Student: What is the target?

Tutor: It is an AraC family ligand binding domain-containing protein from a Candidatus Bathyarchaeota archaeon. The site spans several strands and their neighboring loops.

Student: The target sequence is MSAKDTEKIGCWEAHLGSHLKVIASGERMTLIQSVIRSGSKIPPQSHPHEQITFCLQGEAIFRIGRETFQIKKGYSLIIPPNIMHSGMAIGNQEYLSVEAFSTPRQDLLRGEFKPTGSR

The starting minibinder, 94 residues long, is NDEELLEEIAQMFDDGFFDSIDQQLEASKNASPRDREQLERELERFLEDFVEEFENFLRNGGGGPRRRRRLRRILRRLRRVLRRIRRLRRRRRR

Structure prediction before any mutation:
Amino acid sequence: MSAKDTEKIGCWEAHLGSHLKVIASGERMTLIQSVIRSGSKIPPQSHPHEQITFCLQGEAIFRIGRETFQIKKGYSLIIPPNIMHSGMAIGNQEYLSVEAFSTPRQDLLRGEFKPTGSR
Amino acid sequence: NDEELLEEIAQMFDDGFFDSIDQQLEASKNASPRDREQLERELERFLEDFVEEFENFLRNGGGGPRRRRRLRRILRRLRRVLRRIRRLRRRRRR
Repeated sequence: MSAKDTEKIGCWEAHLGSHLKVIASGERMTLIQSVIRSGSKIPPQSHPHEQITFCLQGEAIFRIGRETFQIKKGYSLIIPPNIMHSGMAIGNQEYLSVEAFSTPRQDLLRGEFKPTGSR
Repeated sequence: NDEELLEEIAQMFDDGFFDSIDQQLEASKNASPRDREQLERELERFLEDFVEEFENFLRNGGGGPRRRRRLRRILRRLRRVLRRIRRLRRRRRR
């Protein structure tokens, strides 16, 4: 068990203009950081993990199931297990968020990550 | 403004969007039958909602000629993917 400086953790390009890194992972949860260039998109995807996203910077549009949300700094959203979702960073700043998953994202931990939408 | 929001939503439907769906459907061939069926059901629902929204917008005379033409192209791609998904689901009758 330790604290880590997230600035020293490497990141992966999940999709063009979209980078993520695993900033912590325990027995029951994984926390990642996502950075998305303005105008870049998060392709449609689903996963069995429940996801909670908290926006730290910028703005994005998320489609979660049949609902559409605009989020910005200080906003949170919940993506239920297996619900299809997609998104896009908007505005003038790059989008920055942290995202918690329950259960752990084992694919990301093993370094076998492929671009969003290939899992 | 409904028209501005629709325009932003329409930008999501690029080649990456559709390629991602194709990749997921292909990868699902190696998933359990339950997981494959769930993916197909959720994708179908997700895409049907967009189709309904865009069809309503066009039916109500929304947007100029360029915007309507763009939406019709998106709709054709969406409907093609939906037909594929529906065909896959029919093959898996109990």

How are its mutants judged?

Tutor: Structures and outcomes alike are computed, with effects drawn from comparing predicted interfaces rather than from measurements. Each mutant is made from, and compared with, the best design so far, the incumbent.

Student: What happens with binder Phe17 to Lys and Gln38 to Arg?

Tutor: They are predicted to diminish binding sharply. Phe17, in helix 2, rests against target Pro44, and Gln38, in helix 3, against target Asn82. The mutant has no reliable placement, so its contacts are unknown, but trading an aromatic ring for a charge may spoil the proline contact.

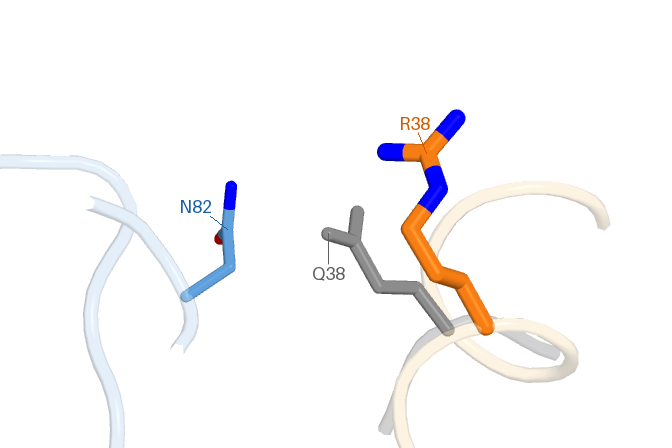
Gln38 to Arg, overlaid on the earlier pose near target Asn82, with the old side chain gray, the new orange and target residues blue. In every panel, a dashed line is a polar contact in that particular model; the text goes by what most predictions agree on, which may be fewer bonds.

Student: And Gln11 to Phe with Phe17 to Ala?

Tutor: Predicted binding again diminishes greatly, with no dependable pose. Gln11, in helix 1, ordinarily touches target Met88. Both mutants so far remove Phe17, which suggests its ring matters, though neither changes it alone.

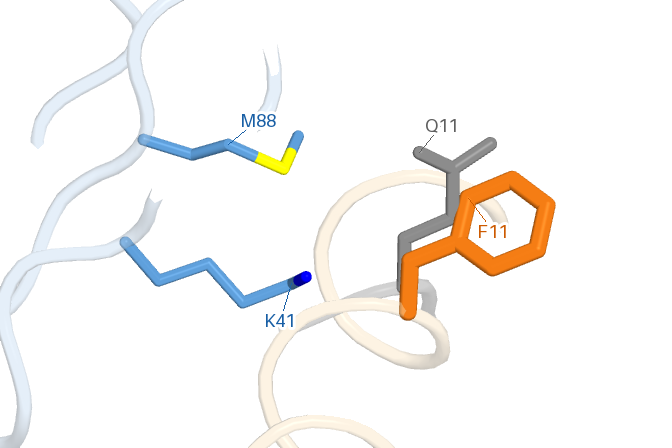
Gln11 to Phe, overlaid on the earlier pose near target Lys41 and Met88.

Student: What about Gly16 to Ser and Leu43 to Ile?

Tutor: This pair is predicted to boost binding and becomes the incumbent. In helix 2, Ser16 grazes target Lys41 and Pro43, where glycine made no lasting contact. In helix 3, Ile43 meets target Met84 as leucine did, while binder Gln38 leaves target Asn82. Serine might steady its helix, or isoleucine fit better.

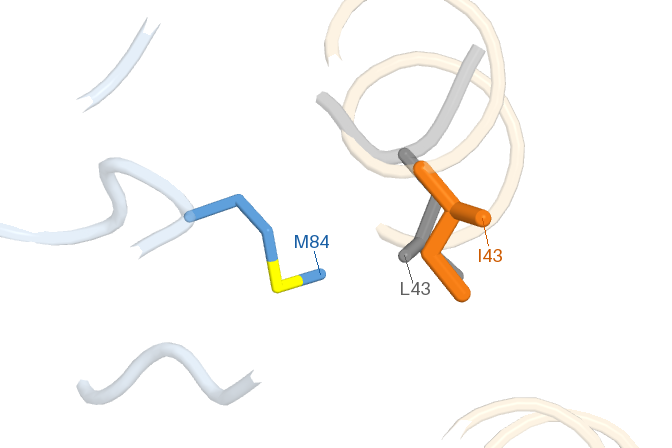
Leu43 to Ile beside target Met84.

Student: Phe46 to Ser, together with Phe50 to Trp?

Tutor: Binding is expected to diminish steeply. In helix 3, Phe46 lies against target Arg63, Gly65, Met84 and His85, and Phe50 against Arg63. The mutant cannot be placed with confidence; serine may leave a hollow, or tryptophan crowd the arginine.

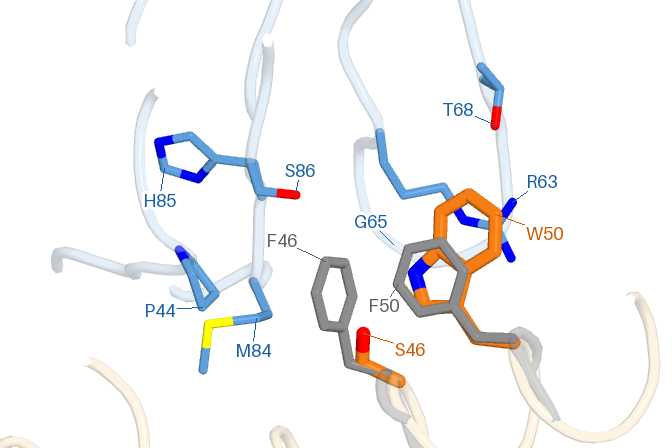
Phe46 to Ser and Phe50 to Trp, overlaid on the earlier pose near target Arg63, Gly65, Met84 and His85.

Student: How do Ile9 to Val and Met12 to Gln fare?

Tutor: They are predicted to diminish binding. In helix 1, Ile9 leans on target Thr68, whereas Val9 only skims it and Ile61. Met12 covers target Ile61, Ser86 and Met88; Gln12 instead hydrogen-bonds to Ser86 and touches Gly87. Binder Asp14 also stops packing against target Lys41. The new bond may not repay the lost nonpolar contact.

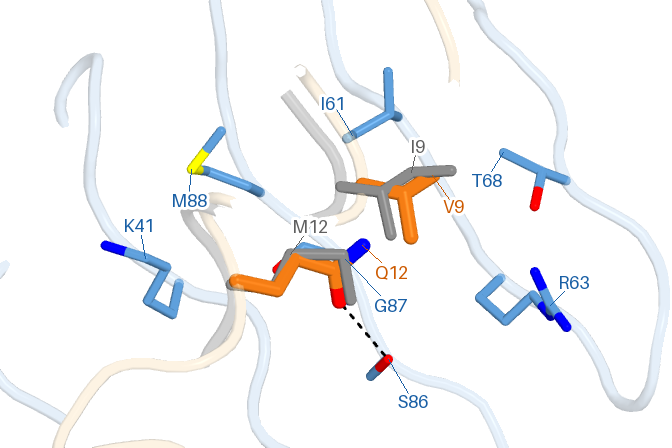
Met12 to Gln and Ile9 to Val near target Ile61, Thr68, Ser86 and Met88.

Student: What do Glu8 to Leu and Gln11 to Met do?

Tutor: They boost predicted binding, and both carry forward. Glu8, in helix 1, touches target Ile90, and Leu8 reaches Ile61 too. Met11 keeps glutamine's contact with target Met88. Nonpolar side chains plausibly suit this greasy patch, though the credit cannot be divided.

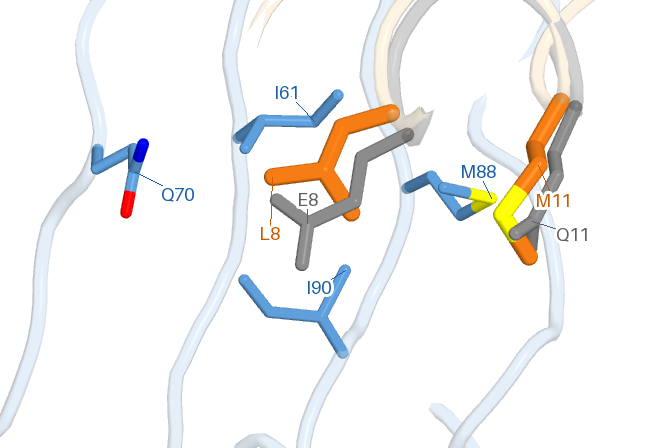
Glu8 to Leu and Gln11 to Met near target Ile61, Met88 and Ile90.

Student: And Ile21 to Gln with Gln24 to Met?

Tutor: Here modelled binding diminishes greatly, leaving the pose uncertain. In the incumbent's helix 2, Ile21 presses on target Pro44, while Gln24 hydrogen-bonds to that proline's backbone and touches target Gly117. Methionine cannot make that bond, and glutamine probably covers proline less well than isoleucine.

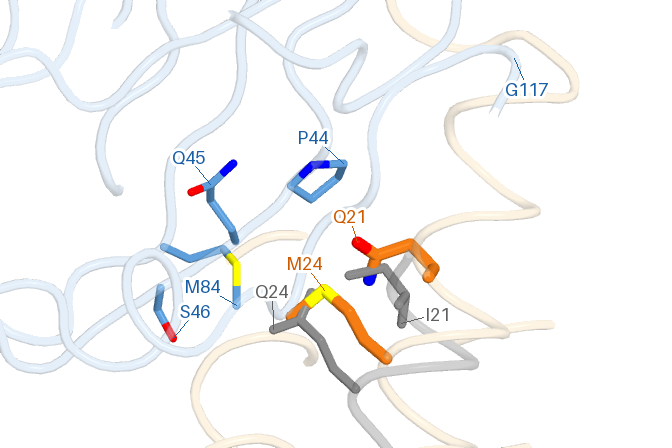
Gln24 to Met and Ile21 to Gln near target Pro44 and Gly117.

Student: What about Ser20 to Gly and Phe46 to Asp?

Tutor: That mutant is predicted to diminish binding severely and has no trustworthy pose. Ser20, in helix 2, touches target Pro44 and hydrogen-bonds to its backbone. Glycine lacks the hydroxyl, and aspartate puts a small charged group where a broad ring sat. Either could be costly.

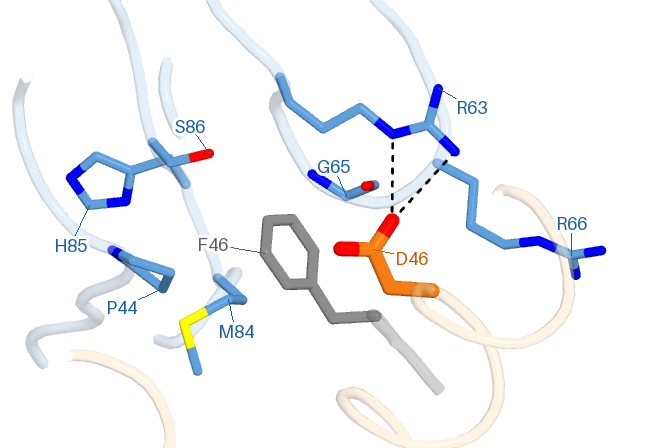
Phe46 to Asp near target Arg63, Gly65, Met84 and His85.

Student: Leu5 to Ala with Met12 to Ala?

Tutor: Expected binding diminishes heavily, again without a reliable pose. Leu5, in helix 1, only brushes target Thr68 and Gln70, so losing Met12's reach across target Ile61, Ser86 and Met88 seems the likelier cause.

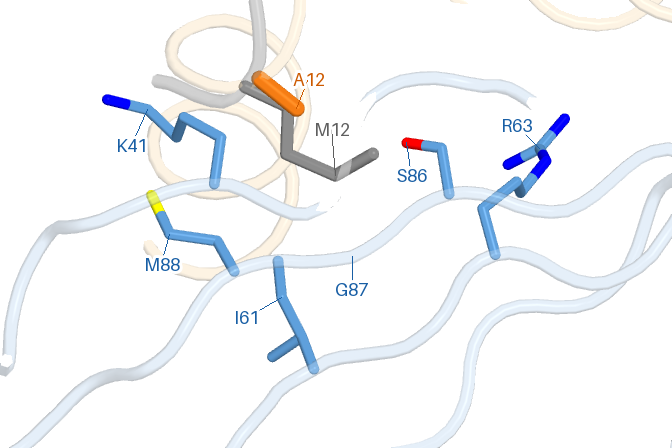
Met12 to Ala, overlaid on the earlier pose near target Ile61, Ser86 and Met88.

Student: How about Ile21 to Tyr and Ile43 to Leu?

Tutor: They are predicted to diminish binding greatly. Leu43 still meets target Met84, but Tyr21 loses isoleucine's hold on target Pro44. Other contacts shift: binder Ser20 gives up its bond to Pro44 and touches Pro43, while binder Phe46 trades target Gly65 for Pro44. Tyrosine may be too bulky here.

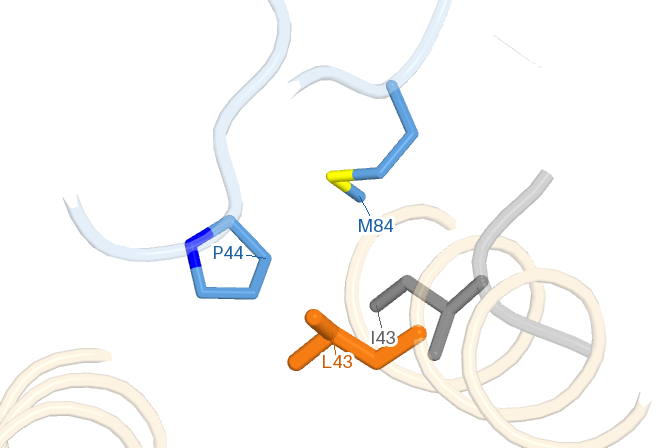
Ile43 to Leu near target Pro44 and Met84.

Student: And Ala31 to Met with Phe46 to Tyr?

Tutor: The prediction is a boost in binding, making this the incumbent. Loop position 31 has no lasting target contact either way. Tyr46 keeps phenylalanine's packing and adds hydrogen bonds to the backbones of target Arg63 and Ser86, and to the Ser86 side chain. Its hydroxyl is the likely source of the gain.

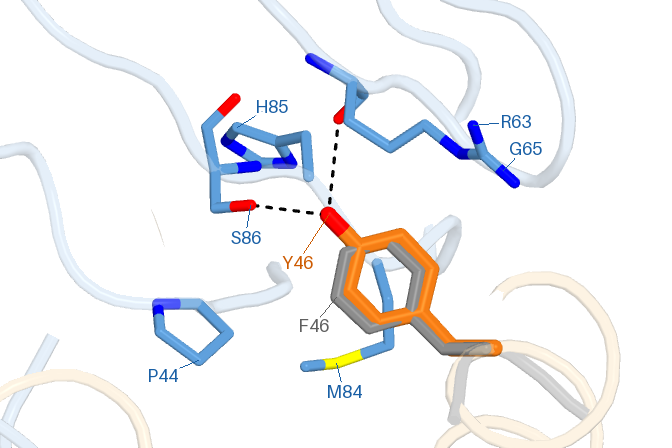
Phe46 to Tyr among target Arg63, Gly65, Met84, His85 and Ser86.

Student: What follows from Gly64 to Ser and Arg89 to Leu?

Tutor: Predicted binding is essentially unchanged, so the incumbent stays. These positions, in a loop and helix 4, do not engage the target before or after.

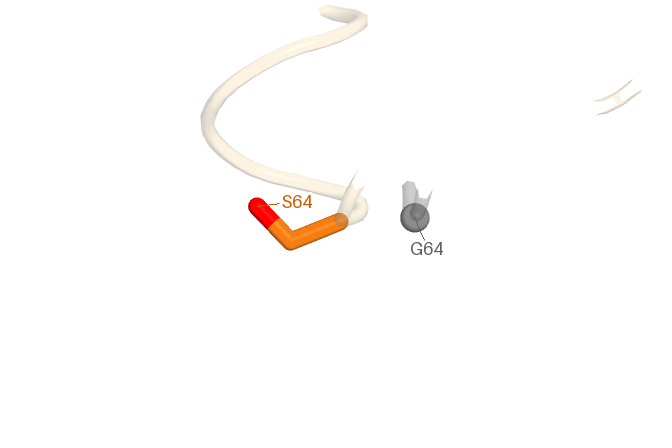
Gly64 to Ser, with no target residue close enough to draw.

Student: Ala10 to Glu and Asn60 to Lys?

Tutor: They leave modelled binding about level. Neither position, in helices 1 and 3, keeps contact with the target, so the new charges have no steady partner there.

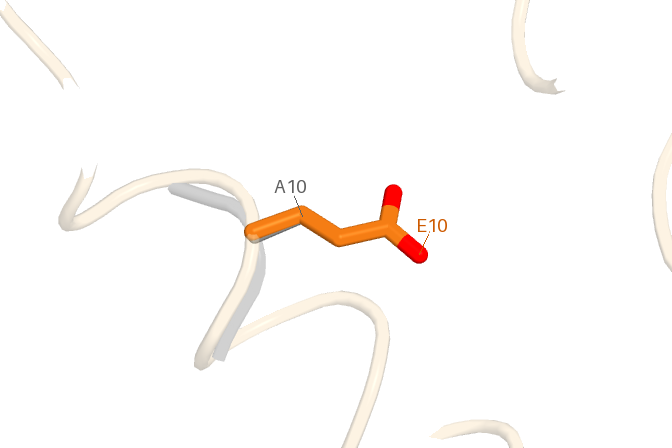
Ala10 to Glu, with no target residue nearby.

Student: What about Ile9 to Val with Leu71 to Ile?

Tutor: Little change in binding is predicted, and neither is kept. Val9 retains the contact with target Thr68, and position 71, in helix 4, stays off the interface. That points toward Met12 to Gln as the cause of the earlier loss with Val9, although the surrounding design differs.

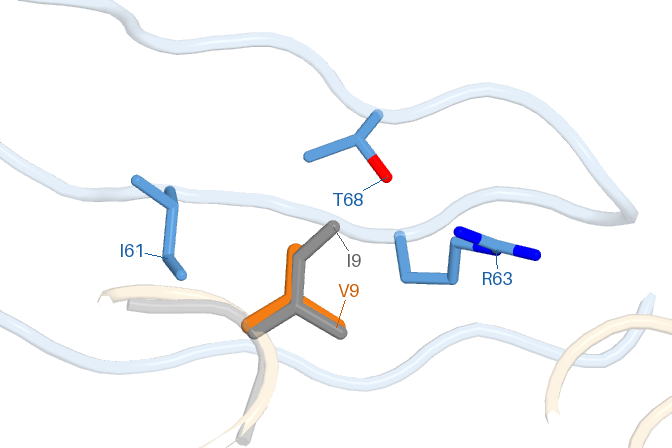
Ile9 to Val near target Ile61, Arg63 and Thr68.

Student: And Ala10 to Glu with Glu44 to Gln?

Tutor: Expected binding holds steady, as does the incumbent. Like position 10, position 44 in helix 3 has no persistent target contact with either side chain.

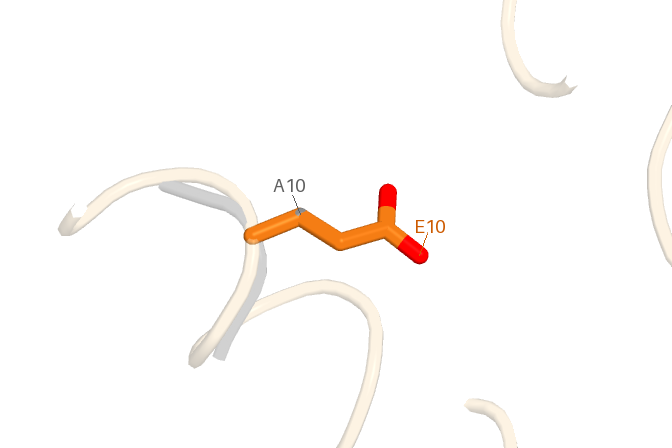
Ala10 to Glu, with no target residue within drawing range.

Student: How do Asp14 to Val and Tyr46 to Phe fare?

Tutor: Together they are predicted to diminish binding. Val14, in a loop, still touches target Lys41 but loses aspartate's salt bridge. Phe46 keeps the ring packing without tyrosine's hydrogen bonds. Both polar losses may contribute.

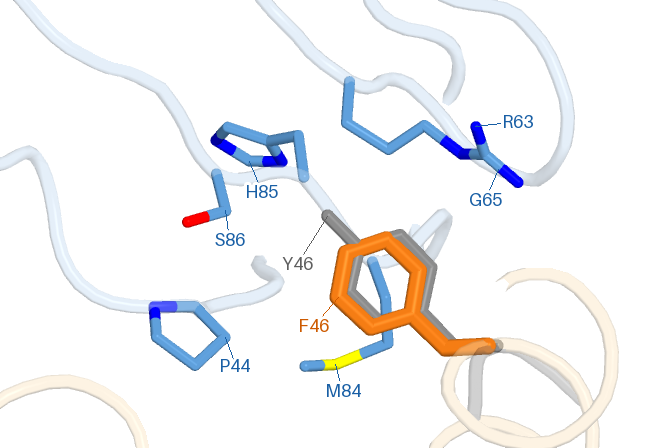
Tyr46 to Phe among target Arg63, Met84, His85 and Ser86.

Student: What about Phe17 to Glu and Glu53 to Lys?

Tutor: Predicted binding diminishes sharply. Glu17 still touches target Pro44 and gains a salt bridge with target Lys41, but lacks the ring. In helix 3, Lys53 replaces a salt bridge to target Arg63 with a nearby like charge. Binder Tyr46 also loses its bond to Arg63 and its contact with target His85. Repulsion and poorer packing could both outweigh the new bridge.

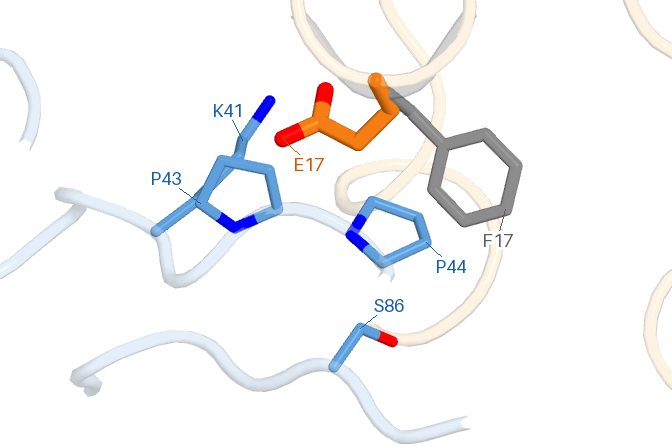
Phe17 to Glu near target Lys41, Pro43 and Pro44.

Student: Which design is best overall?

Tutor: The one combining Glu8 to Leu, Gln11 to Met, Gly16 to Ser, Ala31 to Met, Leu43 to Ile and Phe46 to Tyr. Its modelled interface is confident, and it is predicted to bind far better than the start.

Its sequence is NDEELLELIAMMFDDSFFDSIDQQLEASKNMSPRDREQLEREIERYLEDFVEEFENFLRNGGGGPRRRRRLRRILRRLRRVLRRIRRLRRRRRR

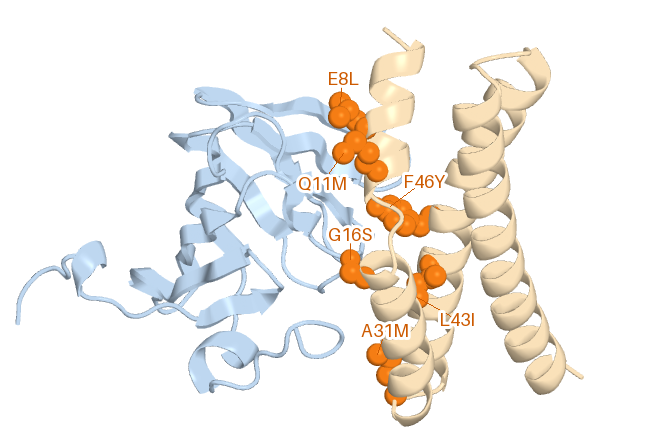
The final complex, with the target pale blue, the binder pale orange and side chains differing from the start as orange spheres.

Student: So what does this target want from a binder?

Tutor: The predictions favor nonpolar Leu8, Met11 and Met12 over target Ile61, Ile90 and Met88, with Ile or Val at binder position 9 against target Thr68. Around target Pro44, they favor Phe17 and Ile21 for packing, and Ser20 and Gln24 for hydrogen bonds to its backbone.

In helix 3, they favor Ile43 against target Met84, Phe50 against target Arg63, and Tyr46, which both packs and hydrogen-bonds. Acidic Asp14 and Glu53 pair with target Lys41 and Arg63.

They disfavor shrinking or charging binder positions 17 and 46, a small or polar residue at 12, a bulky ring or polar residue at 21, and a positive charge at 53. Since the mutations come in pairs, each individual preference remains an inference.